A binder for this site on the GrdX protein from Acetomicrobium has to cover hydrophobic side chains while accommodating the charged ones beside them, across a surface that is part helix and part loop. Binding was assessed from predicted structures of each complex, so all contacts and outcomes here were computed, not measured.

Target sequence: MSFFYEIISNNPRIKSFPNCTYIEGPVLDVLIALRDKVHRGYRILSHPLTGNLPASRRLFLSVVVFKPSLQQEDHFVDLDSIKLVESALDIYRNSKPSFPLQSTKAMEDMQYLDEELIMPVLRQCGITSQEGVH

Starting binder, a 91-residue minibinder: MDEDAEKVIDLLEEIMRKAEDLDPEEEREVREAFRILKKLAEKSPEEAPDLLALVEFFSEDPDEGESDHKDILFTIVIILRHRYREAEEEQ

Computed backbone of the complex, before any changes:
């Protein structure tokens, strides 16, 4: 079965998952890449502010997108997805970023948190990492 | 008990009191997180200042109105379980 799903993420813990577009950059770069995908006909499956982390304090973000059909015209933009990503961009740009947590351990916590928030969606899509086999 | 660990416990208790509509399973998960926090404070007291900074970081901005106290609480629960698992594996 071919994958119609893609993960867009700046999280090193998610980088090894199938169909991951890894972004070396801040959350803003992930959101910009997400917006580009939506304009190419992808739909957002996972809310970009999932987990209710304050936008100003989110260091890592993973989002799942999908293309409804490879047979569909790539020109149709999903209005709900564009509203979601534009809302997330507005919230992030208007937030006052604070990064008092510079320790390696705090960075690992934030990466783990992002992974835990996206894992239910990945499991529903049948996406698993062989590194995390239970 | 370390003063920073006591501050973490006090802050989490305040967040729990502000959280609304916890069902019985959610209450059990929070009680387990408090148990884990106490064990972490005993096992790795040197990590308490960093953990306090983390809890304060997530709790600092409730006035934006976008974060629910229950969601903050369970974010912290996720992090506490991760740190406890890491500490167990280092033994």

At the start, the binder's third helix laid Phe57 and Phe58 against the target's loops and Met110. Its fourth helix ran along the target's Asp109, Tyr112 and Leu113. Each mutant was made from, and compared with, the best design so far, called the reference.

With glutamine in place of Glu66 and leucine in place of Ile78, predicted binding held steady, and the reference stayed. Binder position 66, in a loop, made no lasting contact either way. Leu78, on the fourth helix, kept the target's Leu113 but lost Tyr112, apparently at little cost.

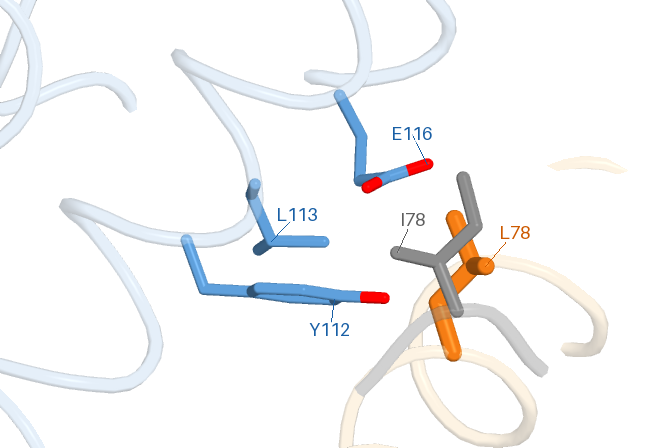
Leucine (orange) in place of Ile78 (gray), with the target's Tyr112, Leu113 and Glu116 in blue. These views use one predicted model apiece and draw its polar contacts as dashes; the text goes by what most predictions agree on, which may be fewer bonds.

In silico, the mutant with serine in place of Met1 and phenylalanine in place of His82 improved in affinity, and it became the reference. Position 1 stayed clear of the target. On the fourth helix, His82 had touched only the target's Tyr112, whereas Phe82 also lay against Glu108 and Asp109. A larger, less polar ring plausibly covered this helix better, though the swaps were not tested separately.

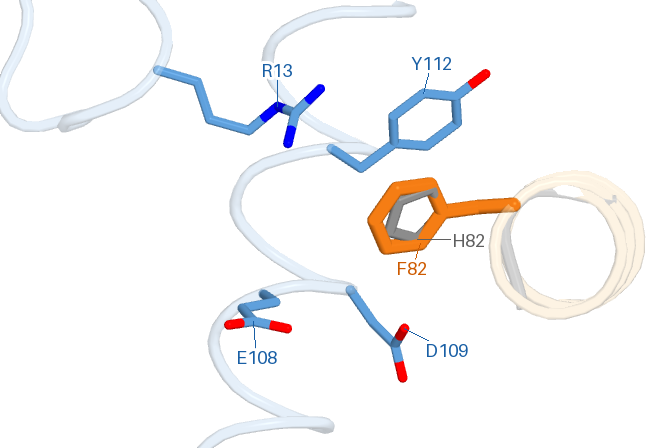
Phenylalanine in place of His82, with the target's Glu108, Asp109 and Tyr112.

The next mutant had tyrosine in place of Phe57 and leucine in place of Ile78. The predicted outcome was a decline, and both swaps were dropped. Tyr57 gained the target's Leu59 and a hydrogen bond to the Phe99 backbone, but lost Ser98 and Pro100. Leu78 only grazed the target, and Phe82 slipped off Glu108 and Asp109. The earlier tolerance of Leu78 cast suspicion on the tyrosine without isolating it.

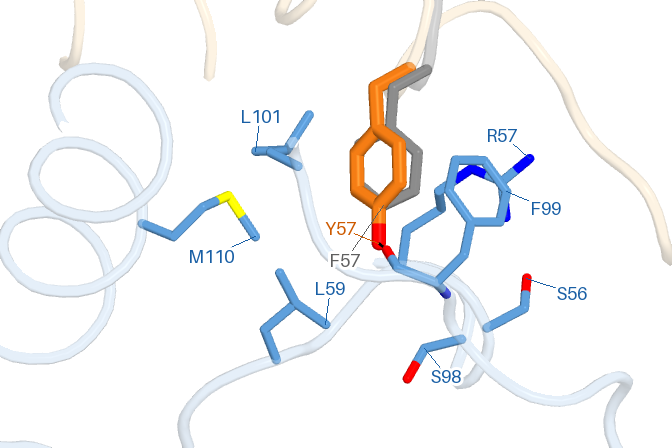
Tyrosine in place of Phe57, with the target's Arg57, Leu59, Ser98 and Phe99.

With tyrosine in place of Phe82, the modelled complex was likely no different in strength, so phenylalanine stayed. The ring still met the target's Asp109 and Tyr112, though not Glu108. The hydroxyl seemed to add nothing useful.

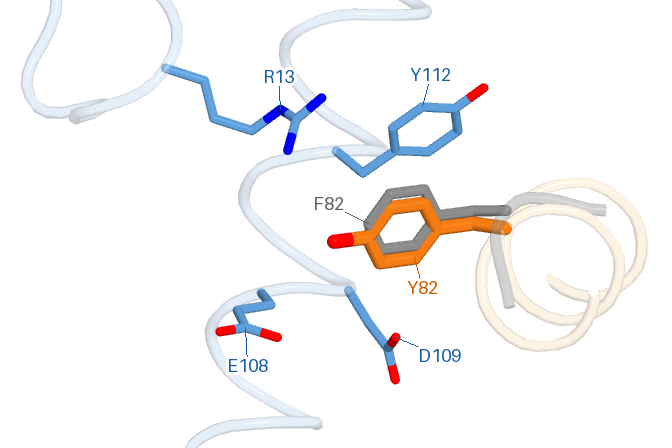
Tyrosine in place of Phe82, with the target's Glu108, Asp109 and Tyr112.

Proline in place of Asp50 produced looser predicted binding and was discarded. Asp50 had only brushed the target's Ser103 and Lys105. Proline rested against Lys105, but the binder's Leu54 lost the target's Leu101. Lacking a backbone amide hydrogen, proline may have distorted the third helix.

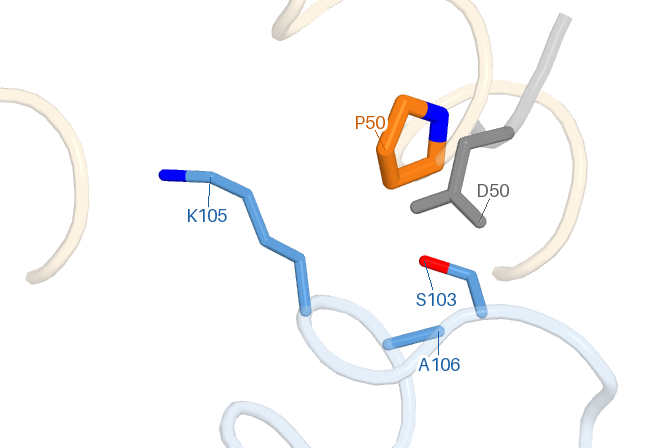
Proline in place of Asp50, with the target's Ser103, Lys105 and Ala106.

Arginine in place of Glu47, with histidine in place of Arg83, yielded a binder expected to grip far less firmly, and it was set aside. No reliable pose emerged. In the reference, Glu47 on the third helix had formed a salt bridge with the target's Lys105, and Arg83 on the fourth with Asp109. Reversing one charge and largely removing the other probably undid this pairing, though the blame could not be divided.

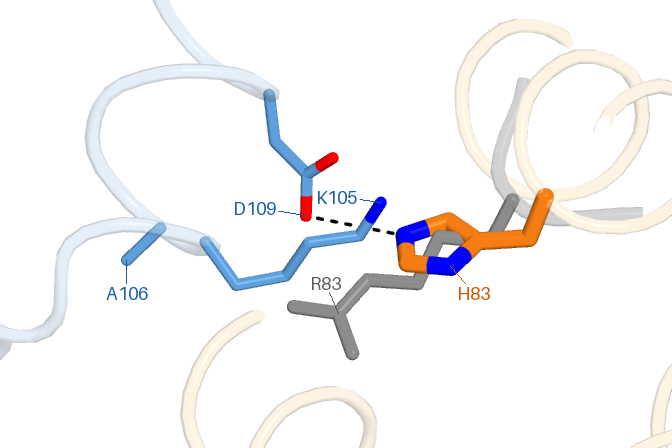
Histidine in place of Arg83, with the target's Lys105, Ala106 and Asp109.

When lysine was introduced in place of Phe57, predicted binding fell sharply, and phenylalanine was retained. The mutant could not be placed with confidence. The ring had nestled against the target's Arg57 and the loop from Ser98 to Leu101. Lysine presumably filled this largely nonpolar space poorly while bringing a positive charge near the arginine.

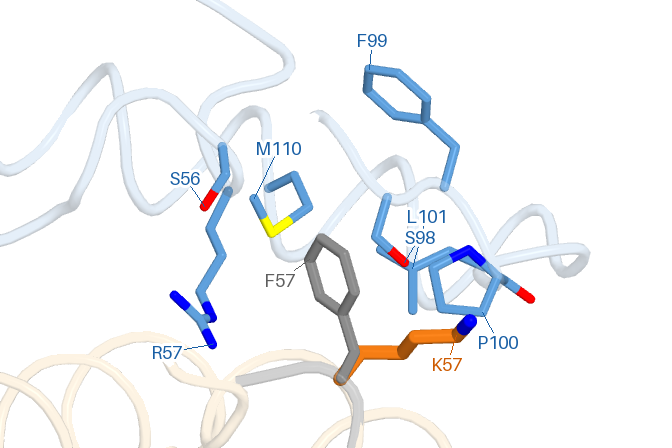
Lysine in place of Phe57, laid onto the earlier pose, with the target's Arg57, Phe99, Pro100 and Leu101.

Computed affinity for the mutant with valine in place of Phe57 and alanine in place of Arg83 dropped far below the reference, which stood. No dependable pose was found. Valine was probably too short to span the target's loop, and alanine could not pair with Asp109. Either loss might have sufficed.

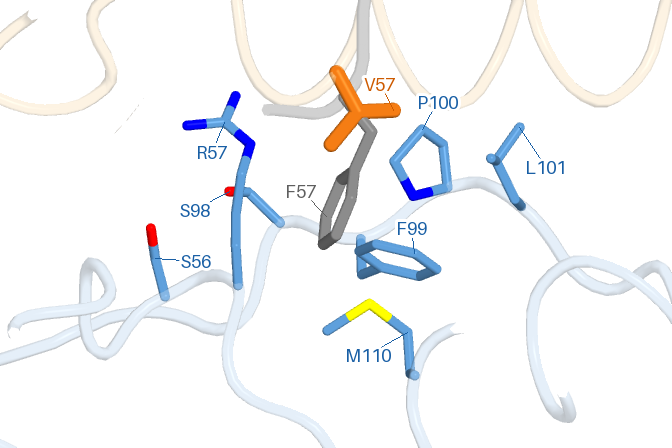
Valine in place of Phe57, with the target's Arg57, Phe99, Pro100 and Leu101.

Another mutant carried leucine in place of Glu47 and glutamine in place of Ile79. The predicted result was a steep decline, so neither was kept. Its pose was uncertain. Leucine could not form the salt bridge to the target's Lys105, and glutamine put a polar group where Ile79, on the fourth helix, had pressed against Asp109. Both were plausible causes.

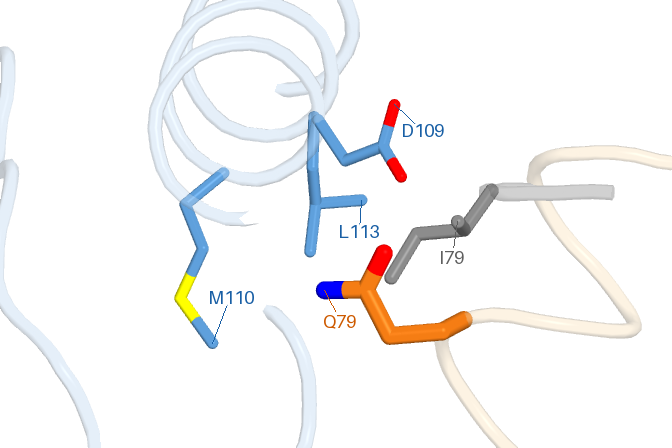
Glutamine in place of Ile79, with the target's Asp109, Met110 and Leu113.

With methionine in place of both Phe58 and Glu60, the modelled complex was likely about as tight, and the reference was unchanged. Met58 preserved the contacts with the target's Leu53, Arg57 and Met110 and added a backbone hydrogen bond to Arg57. Met60 kept its own backbone bond to that arginine and reached Phe99, while some packing elsewhere was lost. A flexible hydrophobic chain thus seemed able to replace the ring at 58.

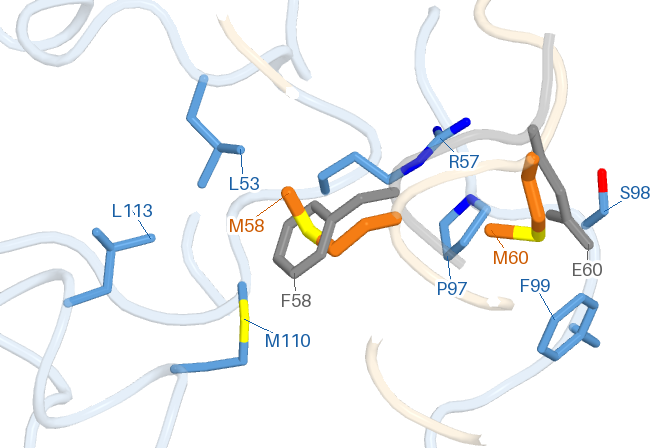
Methionine in place of Phe58 and Glu60, with the target's Leu53, Arg57, Phe99 and Met110.

Glycine in place of Asp71, with tyrosine in place of Phe82, produced equivalent predicted binding and was not adopted. Asp71, on the fourth helix, had leaned on the target's Asn52, which glycine scarcely reached, so that contact looked dispensable. Tyr82 met the same target residues as phenylalanine.

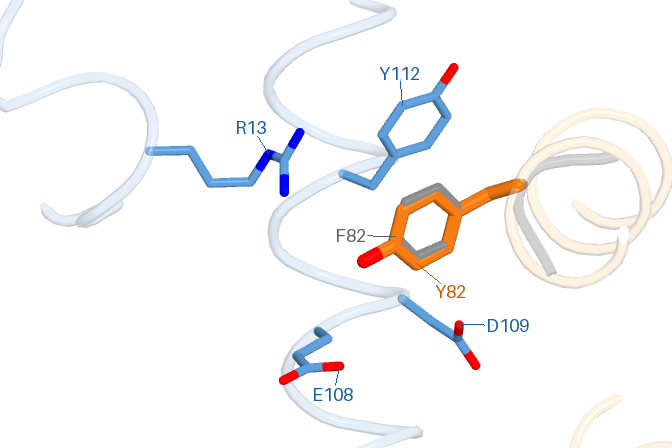
Tyrosine in place of Phe82, beside the target's Arg13, Glu108, Asp109 and Tyr112.

Tryptophan in place of Phe57 yielded a binder predicted to grip more firmly, and it became the reference. The indole kept the contacts with the target's Arg57 and Ser98 through Leu101, extended to Met110 and hydrogen-bonded to the Ser98 backbone. This lone swap suggested that the site had room for a broader ring with a suitably placed donor.

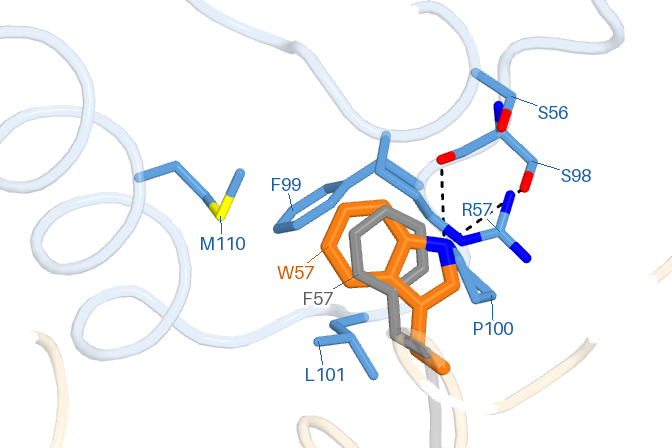
Tryptophan in place of Phe57, with the target's Arg57, Ser98, Pro100 and Met110.

When tyrosine was put in place of Trp57 and aspartate in place of Phe58, predicted binding deteriorated greatly, and both were rejected. No credible pose remained. Beyond giving up the indole, the pair set a carboxylate where Phe58 had met the target's Leu53 and Met110, probably a costly place to bury a charge.

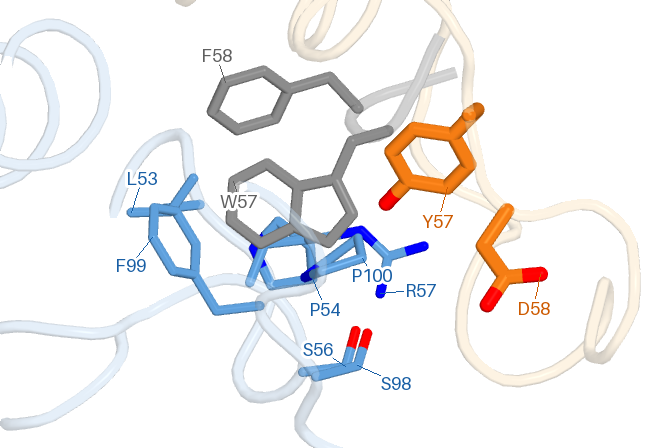
Tyrosine in place of Trp57 and aspartate in place of Phe58, laid onto the earlier pose, with the target's Leu53, Arg57 and Phe99.

In silico, affinity declined with isoleucine in place of Ala53 and methionine in place of Leu54, so the reference stood. On the third helix, Ile53 took up the target's Leu101, which alanine had hardly reached, while Met54 left it for Phe99, Ala106 and Met110. These added contacts did not explain the decline.

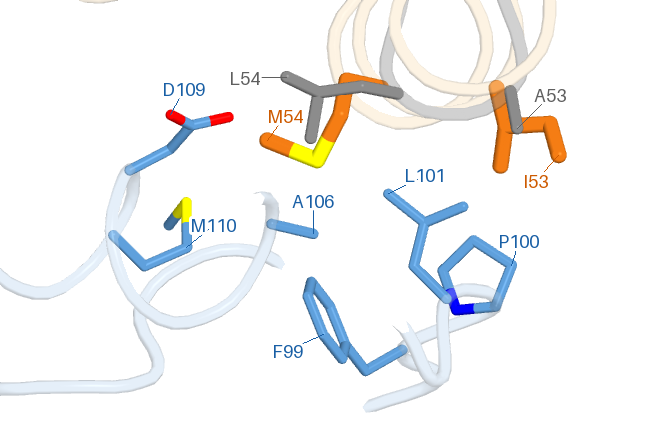
Isoleucine in place of Ala53 and methionine in place of Leu54, with the target's Phe99, Leu101, Ala106 and Met110.

A further mutant had histidine in place of Glu47 and methionine in place of Phe82. Predicted binding was much weaker, and it was abandoned. His47 lost the salt bridge to the target's Lys105. Met82 kept Tyr112 but traded Glu108 and Asp109 for Leu113 and Glu116, and the binder's Arg83 no longer packed against Asp109. Losing the charge, the ring or both could have been responsible.

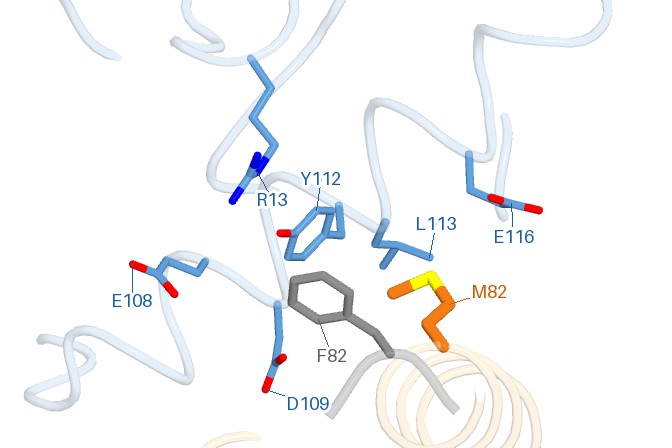
Methionine in place of Phe82, with the target's Glu108, Tyr112, Leu113 and Glu116.

With leucine in place of Pro62 and lysine in place of Glu86, the modelled complex was likely tighter, and both were carried forward. On the fourth helix, Glu86 had made no stable contact, whereas Lys86 formed a salt bridge with the target's Glu108. Leu62 lost proline's faint touch on the target's Arg57, but the binder's Asp61 now engaged Ser56 and Arg57, and its Ile72 met Pro54. The new charge pair, a relaxed third helix or both may have helped.

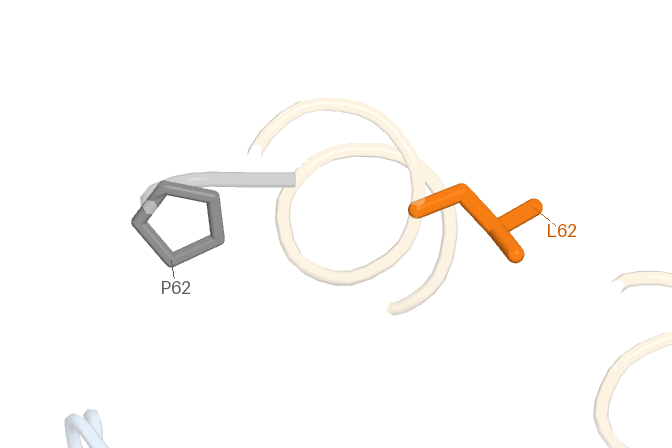
Leucine in place of Pro62, with the old binder laid onto the new pose and no target residue close enough to draw.

That mutant was the best overall, with a confidently modelled interface and far better predicted binding than the start. It carried Ser1, Trp57, Leu62, Phe82 and Lys86.

Final binder: SDEDAEKVIDLLEEIMRKAEDLDPEEEREVREAFRILKKLAEKSPEEAPDLLALVEWFSEDLDEGESDHKDILFTIVIILRFRYRKAEEEQ

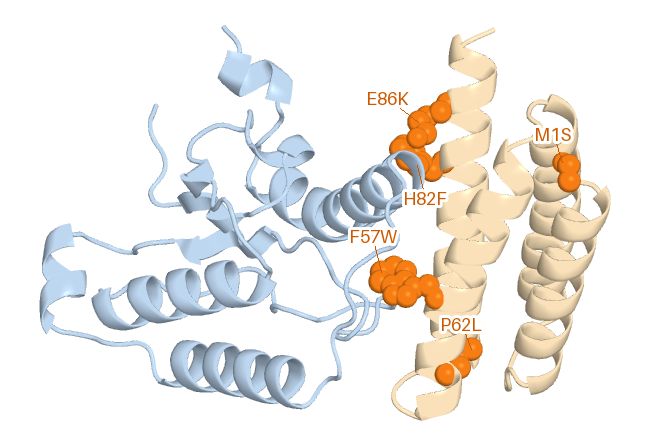
The final complex, with the target pale blue, the binder pale orange and the changed side chains as orange spheres.

The predictions favored a large aromatic at binder position 57, best of all tryptophan, against the target's Arg57, Pro100 and Met110. Beside it, 58 suited phenylalanine or methionine, and 82 suited phenylalanine or tyrosine against Tyr112. Isoleucines at 78 and 79 covered Leu113.

Around this packing, they favored complementary charges: glutamate at binder position 47 for the target's Lys105, arginine at 83 for Asp109 and lysine at 86 for Glu108, although none was tested alone. They argued against lysine at 57 and proline at 50 and, from paired swaps only, against valine or tyrosine at 57, aspartate at 58, glutamine at 79 and any loss of the charges at 47 and 83.